# Review of nanobody mutations against SecB

The target was the protein-export protein SecB from Alphaproteobacteria.

Target sequence: MTETNSAAANRPNFAITGQYVKDLSFEAPGTPQVFSQLNTSPSVEINVDVEAKPFENNMFEVALKFHIKSTFGGQQGFILELVYCALVALNLPQEQVQPALLVEAPRLIFPFARAIVSDVTRDSGFPALMVQPIDFVQLYNQRIQEMAAKQNMPAPTPVEEKAGKKPSKGKAS

Starting nanobody, numbered sequentially along its chain: QVQLVESGGGLVQPGRSLRLSCAASGYTSPPFFMAWYRQAPGKQRELVASIDTEGSTNYADSVKGRFTISRDNGKNTVYLQMNSLKPEDTAVYYCNVGGGDYWGQGTQVTVSS

Co-folded model of the target and the binder:
Amino acid sequence: MTETNSAAANRPNFAITGQYVKDLSFEAPGTPQVFSQLNTSPSVEINVDVEAKPFENNMFEVALKFHIKSTFGGQQGFILELVYCALVALNLPQEQVQPALLVEAPRLIFPFARAIVSDVTRDSGFPALMVQPIDFVQLYNQRIQEMAAKQNMPAPTPVEEKAGKKPSKGKAS
Amino acid sequence: QVQLVESGGGLVQPGRSLRLSCAASGYTSPPFFMAWYRQAPGKQRELVASIDTEGSTNYADSVKGRFTISRDNGKNTVYLQMNSLKPEDTAVYYCNVGGGDYWGQGTQVTVSS
Repeated sequence: MTETNSAAANRPNFAITGQYVKDLSFEAPGTPQVFSQLNTSPSVEINVDVEAKPFENNMFEVALKFHIKSTFGGQQGFILELVYCALVALNLPQEQVQPALLVEAPRLIFPFARAIVSDVTRDSGFPALMVQPIDFVQLYNQRIQEMAAKQNMPAPTPVEEKAGKKPSKGKAS
Repeated sequence: QVQLVESGGGLVQPGRSLRLSCAASGYTSPPFFMAWYRQAPGKQRELVASIDTEGSTNYADSVKGRFTISRDNGKNTVYLQMNSLKPEDTAVYYCNVGGGDYWGQGTQVTVSS
């Protein structure tokens, strides 16, 4: 039978089917006084986390979470929180599920989240914050090693970087 | 070969409790997600609860506060404690390892007077 098995031969194992902002908040409690300090010793603390949740059969919500605090001249600047999400359809061997959700998906949606951070900070009167690229492979490998050690179990197979990119845990300038 | 074996279902009166278990075999490391789904007659299969390897949980609104999911990563086993059972909870309960099409045969839960 020549099946219309084009679907079977071309089954997508991984697809992003939607992207959206789930949460966005911005506060700048040191304004307007902090504006006189914008060129003085700027410092930005960026905390990044990735979470994944199933919500339908073989469908997952992947959340890329940012918590960002800035300081200028020792004074508080802005506080920005962003939860940027992808809907991910997945049909993979079980050993590949976690890295697909915690490495591949956030890597693909990161530029869109970065653009939102840049736009919000610029439009709010501060220098635009361009979050440096994040090494999601390194973050994932650290996460699985730490959890395996806490549970006294063998770690899952680490993900290897495909290209010779240098990892960055970006602090934006 | 991945195998999932559910147990713990039965017939109970409203307000009573049941504890479901699902043992997963064929894995070299704990599956990232383990989940319970249920399917009532004539309805689509729905997610009841999920838990990841770090213990993060997610529940359907209809079971929050009554059901508790837990897992033992060393045994690759997931549990569902079902308290304050209602007739609406009547369904076949399936466990699932997320991201693949590995399902058990299910265990029947029937809540009726």

All structures and binding outcomes here were computed; none were measured.

## Trial 1: p.Phe32Arg

The CDR1 mutation p.Phe32Arg made the starting design far less likely to bind, by the model. The phenylalanine had rested against target Gln98 and Leu101, whereas the arginine variant could not be placed reliably. A charged group was probably a poor substitute for an aromatic ring beside that leucine.

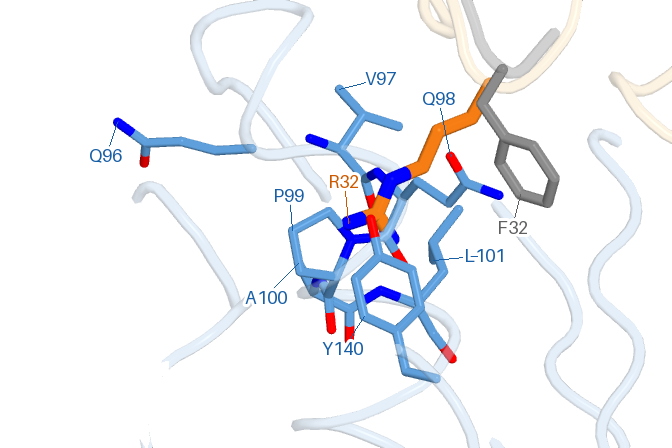
Close-up of p.Phe32Arg laid onto the earlier pose, with the old side chain gray, the new one orange and target residues, including Gln98 and Leu101, blue. Each close-up shows one of several predicted models, with close polar atoms joined by dashes; the description keeps to bonds found in a majority of the models.

## Trial 2: p.Tyr27Glu and p.Thr53Ser

Combining p.Tyr27Glu in CDR1 with p.Thr53Ser in CDR2 gave a nanobody the model judged more likely to bind, and it became the best design so far. Binder residue 27 left target Gln94 and only grazed Met153. Residue 53, now a methyl group smaller, stayed against target Met147 but lost its backbone hydrogen bond to Gln151.

The pose shifted, bringing binder Pro30 against target Ile144 and Met147, with a backbone hydrogen bond to Gln98. This may have outweighed the losses, which included binder Phe32's contact with target Leu101. Neither mutation was tested alone.

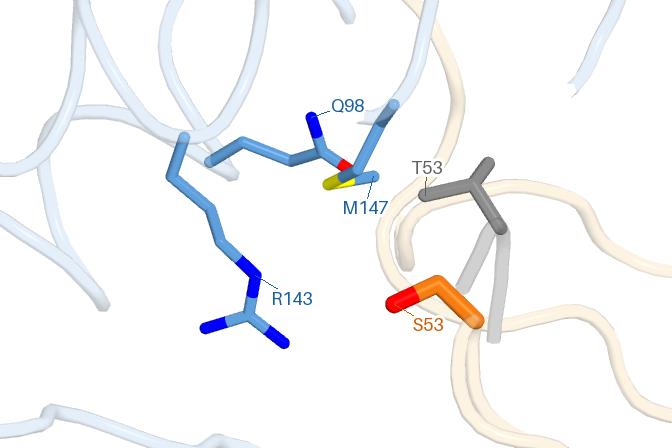
Mutation p.Thr53Ser with target Gln98, Arg143 and Met147.

## Trial 3: p.Ser29Arg and p.Phe32Pro

With p.Ser29Arg and p.Phe32Pro in CDR1, predicted binding was far less likely than for the best design so far. Binder Ser29 had only skimmed the target, but Phe32 had lain against target Leu102, Arg143 and Met147, its backbone hydrogen-bonded to Gln98. No dependable pose remained. Losing the ring was a plausible cause, though the bulky arginine could have contributed.

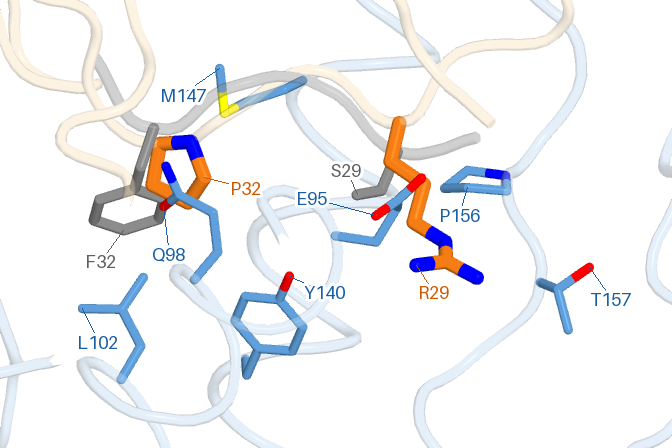
Mutations p.Ser29Arg and p.Phe32Pro with target Gln98, Leu102, Tyr140 and Met147.

## Trial 4: p.Gly98Ala

In CDR3, p.Gly98Ala left the nanobody much less likely to bind, according to the model. The glycine had lightly touched target Gln94, Val97 and Gln98; with alanine, the complex was uncertain. Such faint contacts explained little, although the loop may have needed glycine's small size or backbone freedom.

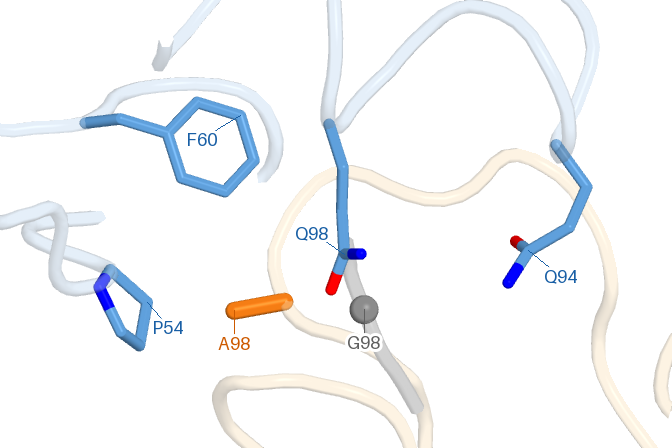
Mutation p.Gly98Ala laid onto the earlier pose, with target Pro54, Phe60, Gln94 and Gln98.

## Trial 5: p.Asp101His and p.Tyr102Gln

The CDR3 pair p.Asp101His and p.Tyr102Gln sharply lowered the modelled likelihood of binding. Binder Asp101 had brushed target Asn91, Leu92 and Gln94, while the tyrosine had leaned on that same glutamine. The variant found no convincing pose, and the loss of a charge could not be separated from the loss of a ring.

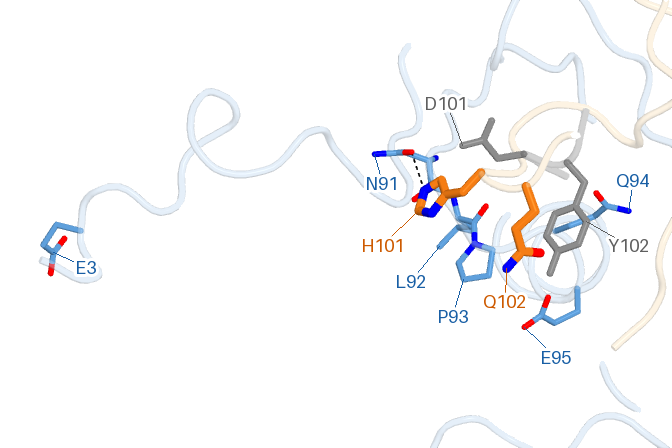
Mutations p.Asp101His and p.Tyr102Gln with target Asn91, Leu92 and Gln94.

## Trial 6: p.Ser53Leu

After p.Ser53Leu in CDR2, the model rated binding less likely. Leucine kept serine's contact with target Met147 and restored the backbone hydrogen bond to Gln151. However, the pose moved, and binder Pro30 lost its hold on target Gln98, Ile144 and Met147. The resemblance to the starting design, with its threonine, suggested that larger side chains here disfavored the close fit of CDR1.

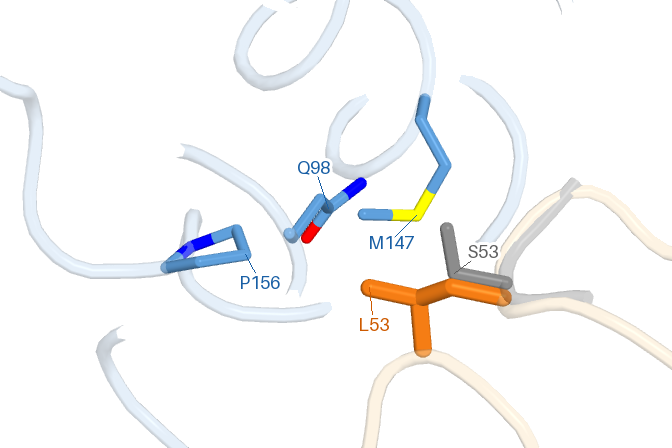
Mutation p.Ser53Leu with target Gln98, Met147 and Pro156, the old binder laid onto the new pose.

## Trial 7: p.Gly100Asn

The nanobody carrying p.Gly100Asn in CDR3 was far less likely to bind, by the model. The glycine backbone had hydrogen-bonded to target Gln94, whereas the asparagine backbone bonded to target Asn58. In the shifted pose, binder Pro30 lost its contacts with target Gln98, Ile144 and Met147. Gains elsewhere, such as binder Val97 against target Gln94, apparently did not compensate.

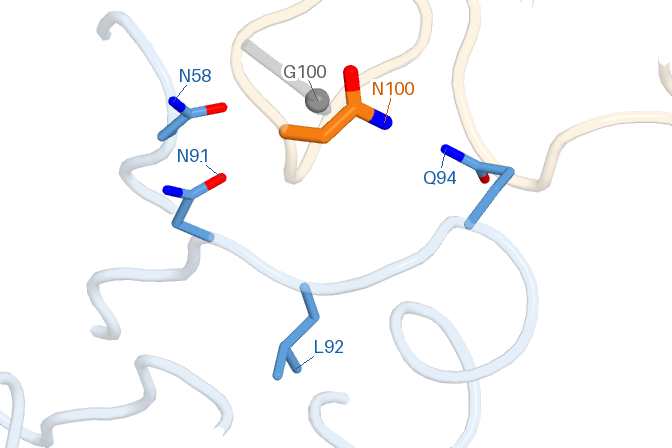
Mutation p.Gly100Asn with target Asn58 and Gln94, the old binder laid onto the new pose.

## Trial 8: p.Ser29Gly

Binding was predicted to be less likely with p.Ser29Gly in CDR1. Glycine stayed near target Met153 and Pro156 but lacked serine's light contacts with Gln98 and Tyr140. Neighboring binder Pro30 lost its hydrogen bond to target Gln98 and its packing against Ile144, perhaps because a more flexible loop held it less firmly.

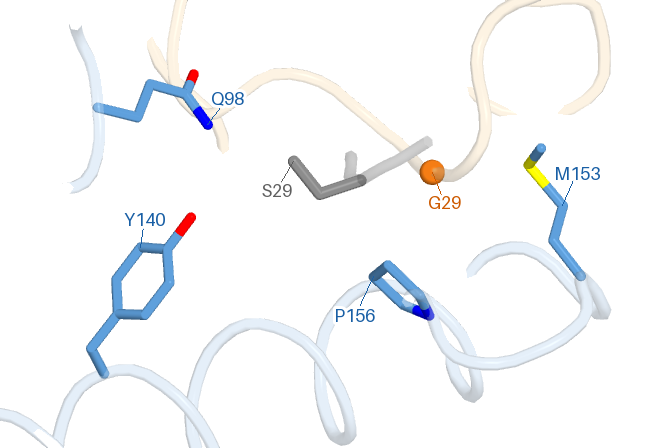
Mutation p.Ser29Gly with target Gln98, Tyr140, Met153 and Pro156.

## Trial 9: p.Thr28Ser and p.Ser53Leu

Together, p.Thr28Ser in CDR1 and p.Ser53Leu in CDR2 made binding less likely in the model. Binder residue 28 lost its glancing contact with target Pro156 and Thr157, and the leucine backbone again bonded to Gln151. The pose change unseated binder Pro30 and put binder Glu27 near the like charge of target Glu95. Since the leucine alone had already been unfavorable, the effect of p.Thr28Ser remained unclear.

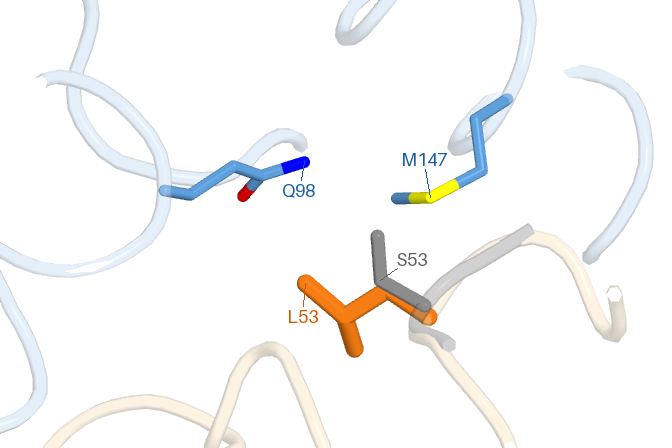
Mutation p.Ser53Leu with target Gln98 and Met147, the old binder laid onto the new pose.

## Trial 10: p.Glu27Pro and p.Pro31Leu

The CDR1 mutations p.Glu27Pro and p.Pro31Leu yielded a design computed to be less likely to bind. Binder residue 27 lost its faint touch on target Met153, while residue 31 went from slight contact to packing against target Tyr140, Arg143, Ile144 and Met147. Yet binder Pro30 and Phe32 lost their backbone hydrogen bonds to target Gln98, and the ring left target Leu102. The added packing may have come at the expense of loop shape, which either mutation could have altered.

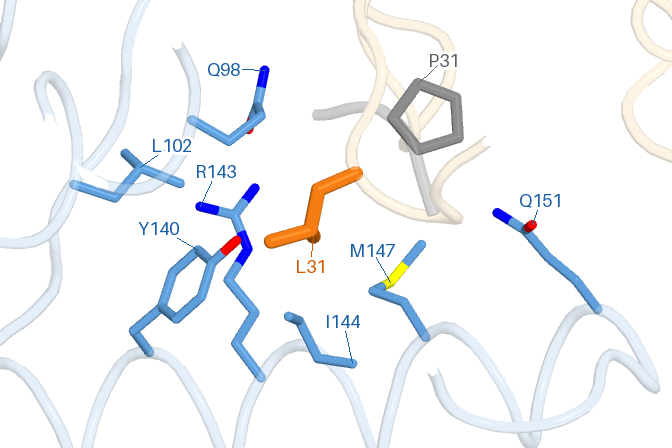
Mutation p.Pro31Leu with target Tyr140, Arg143, Ile144 and Met147.

## Trial 11: p.Thr28Arg and p.Pro30Glu

Introducing p.Thr28Arg and p.Pro30Glu into CDR1 made predicted binding far less likely. Binder Thr28 had been peripheral, but Pro30 had nestled among target Ile144, Met147, Ala148, Met153 and Pro156. The variant had no trustworthy pose. That nonpolar patch probably suited a carboxylate poorly, although the arginine could also have been responsible.

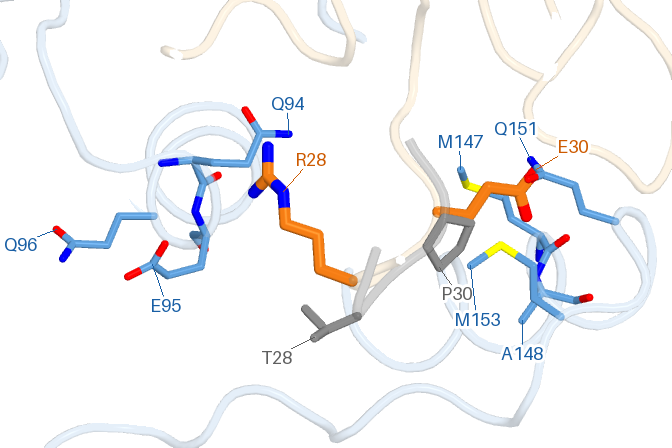
Mutations p.Thr28Arg and p.Pro30Glu laid onto the earlier pose, with target Glu95, Met147, Ala148 and Met153.

## Trial 12: p.Pro30Ser and p.Asp101Ser

With p.Pro30Ser in CDR1 and p.Asp101Ser in CDR3, the model found binding much less likely. It could not settle on a pose. Serine lacked the rigid, nonpolar ring that had met target Ile144 and Met147, a possible explanation. Removing the aspartate from its light contact with target Gln94 may also have mattered.

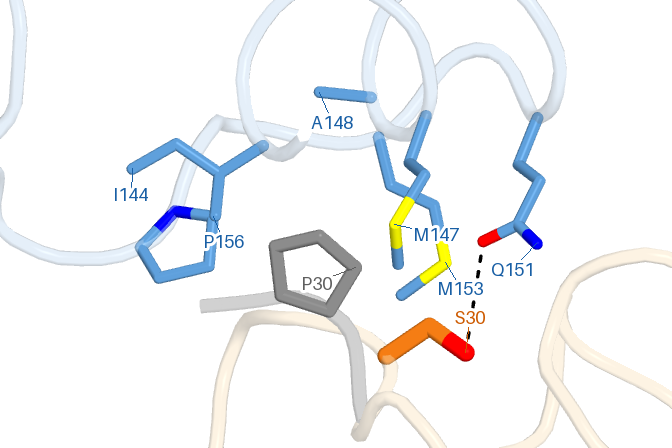
Mutation p.Pro30Ser with target Ile144, Met147, Ala148 and Met153.

## Trial 13: p.Ser53Ile and p.Gly100Pro

Pairing p.Ser53Ile in CDR2 with p.Gly100Pro in CDR3 left the design less likely to bind, by the model. Like leucine, isoleucine lay against target Met147 and made a backbone hydrogen bond to Gln151. Proline, which has no backbone NH, lost glycine's bond to target Gln94. Binder Pro30 was dislodged again, as it had been by single mutations at either position.

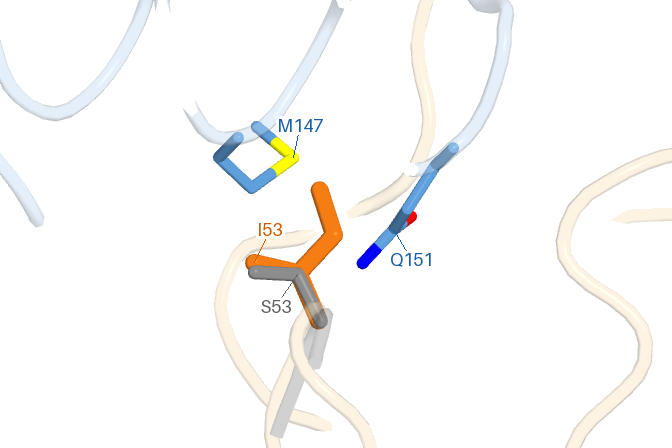
Mutation p.Ser53Ile with target Met147 and Gln151, the old binder laid onto the new pose.

## Trial 14: p.Thr28Arg and p.Pro30Ile

The CDR1 combination of p.Thr28Arg and p.Pro30Ile was predicted to be far less likely to bind. No reliable complex emerged, even though isoleucine was nonpolar like the target patch around Ile144 and Met147 that proline had occupied. Proline's shape may have mattered beyond its hydrophobicity, but the accompanying arginine prevented a firm conclusion.

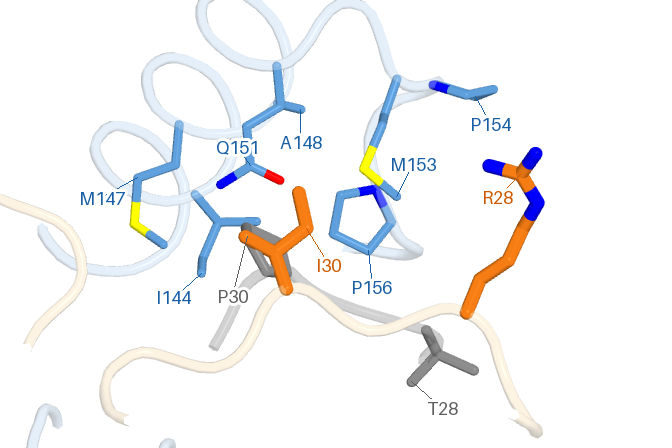
Mutations p.Thr28Arg and p.Pro30Ile with target Ile144, Met147, Met153 and Pro156.

## Trial 15: p.Pro31Ala

The CDR1 mutation p.Pro31Ala made the nanobody more likely to bind, by the model, and was carried forward. Like proline, alanine only grazed target Gln98 and Met147, and it no longer reached Gln151. Binder Pro30 lost contact with target Pro156.

The gains lay farther away: binder Arg45 formed a backbone hydrogen bond with target Asn57, binder Leu47 met target Glu56, and binder Ser50 bonded to the backbone of target Pro54. Relaxing the loop without adding bulk may have let the nanobody settle along this strand.

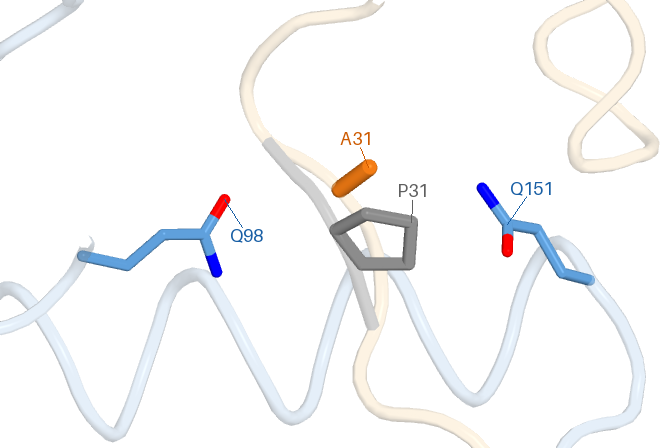
Mutation p.Pro31Ala with target Gln98 and Gln151.

## The resulting design

The best design overall carried p.Tyr27Glu, p.Pro31Ala and p.Thr53Ser. The model rated it far more likely to bind than the starting nanobody, with moderate confidence in its interface.

Final sequence: QVQLVESGGGLVQPGRSLRLSCAASGETSPAFFMAWYRQAPGKQRELVASIDSEGSTNYADSVKGRFTISRDNGKNTVYLQMNSLKPEDTAVYYCNVGGGDYWGQGTQVTVSS

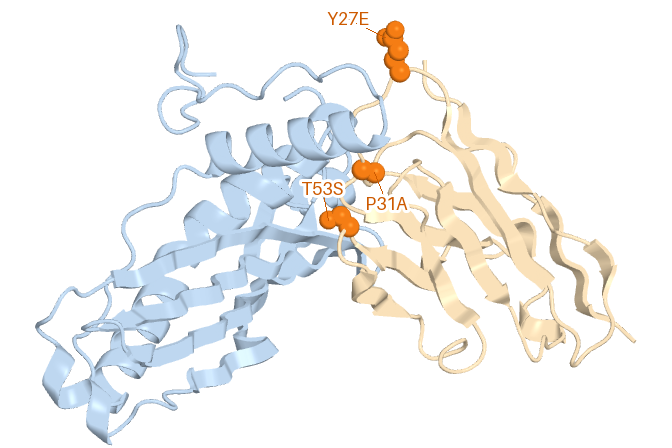
The whole final complex, with the target pale blue, the binder pale orange and the mutated side chains as orange spheres.

## What SecB wanted from a binder

The predictions favored nonpolar CDR1 rings against the target helices. Binder Pro30 sat on target Ile144, Met147 and Ala148, and binder Phe32 on a surface including target Leu102, Tyr140 and Arg143, with both backbones bonded to Gln98. Between them, alanine was preferred to proline.

Along the target strand, hydrophobic binder Phe33 and Leu47 covered the region around target Pro54. Polar CDR2 residues added to this: binder Asp52 formed a salt bridge with target Lys53, and the small Ser53 hydrogen-bonded to target Glu51 and Arg143. Of these binder positions, only 53 was varied. In CDR3, the model favored glycines at 98 and 100, with Asp101 and Tyr102 retained beside target Gln94.

The predictions argued against arginine at binder position 32, glycine at 29 and bulky aliphatic residues at 53. They also disfavored replacing Pro30, although that was only tried alongside other mutations. Above all, they favored preserving the fit of CDR1: every variant that gained contacts while losing binder Pro30's bond to target Gln98 was predicted to be less likely to bind.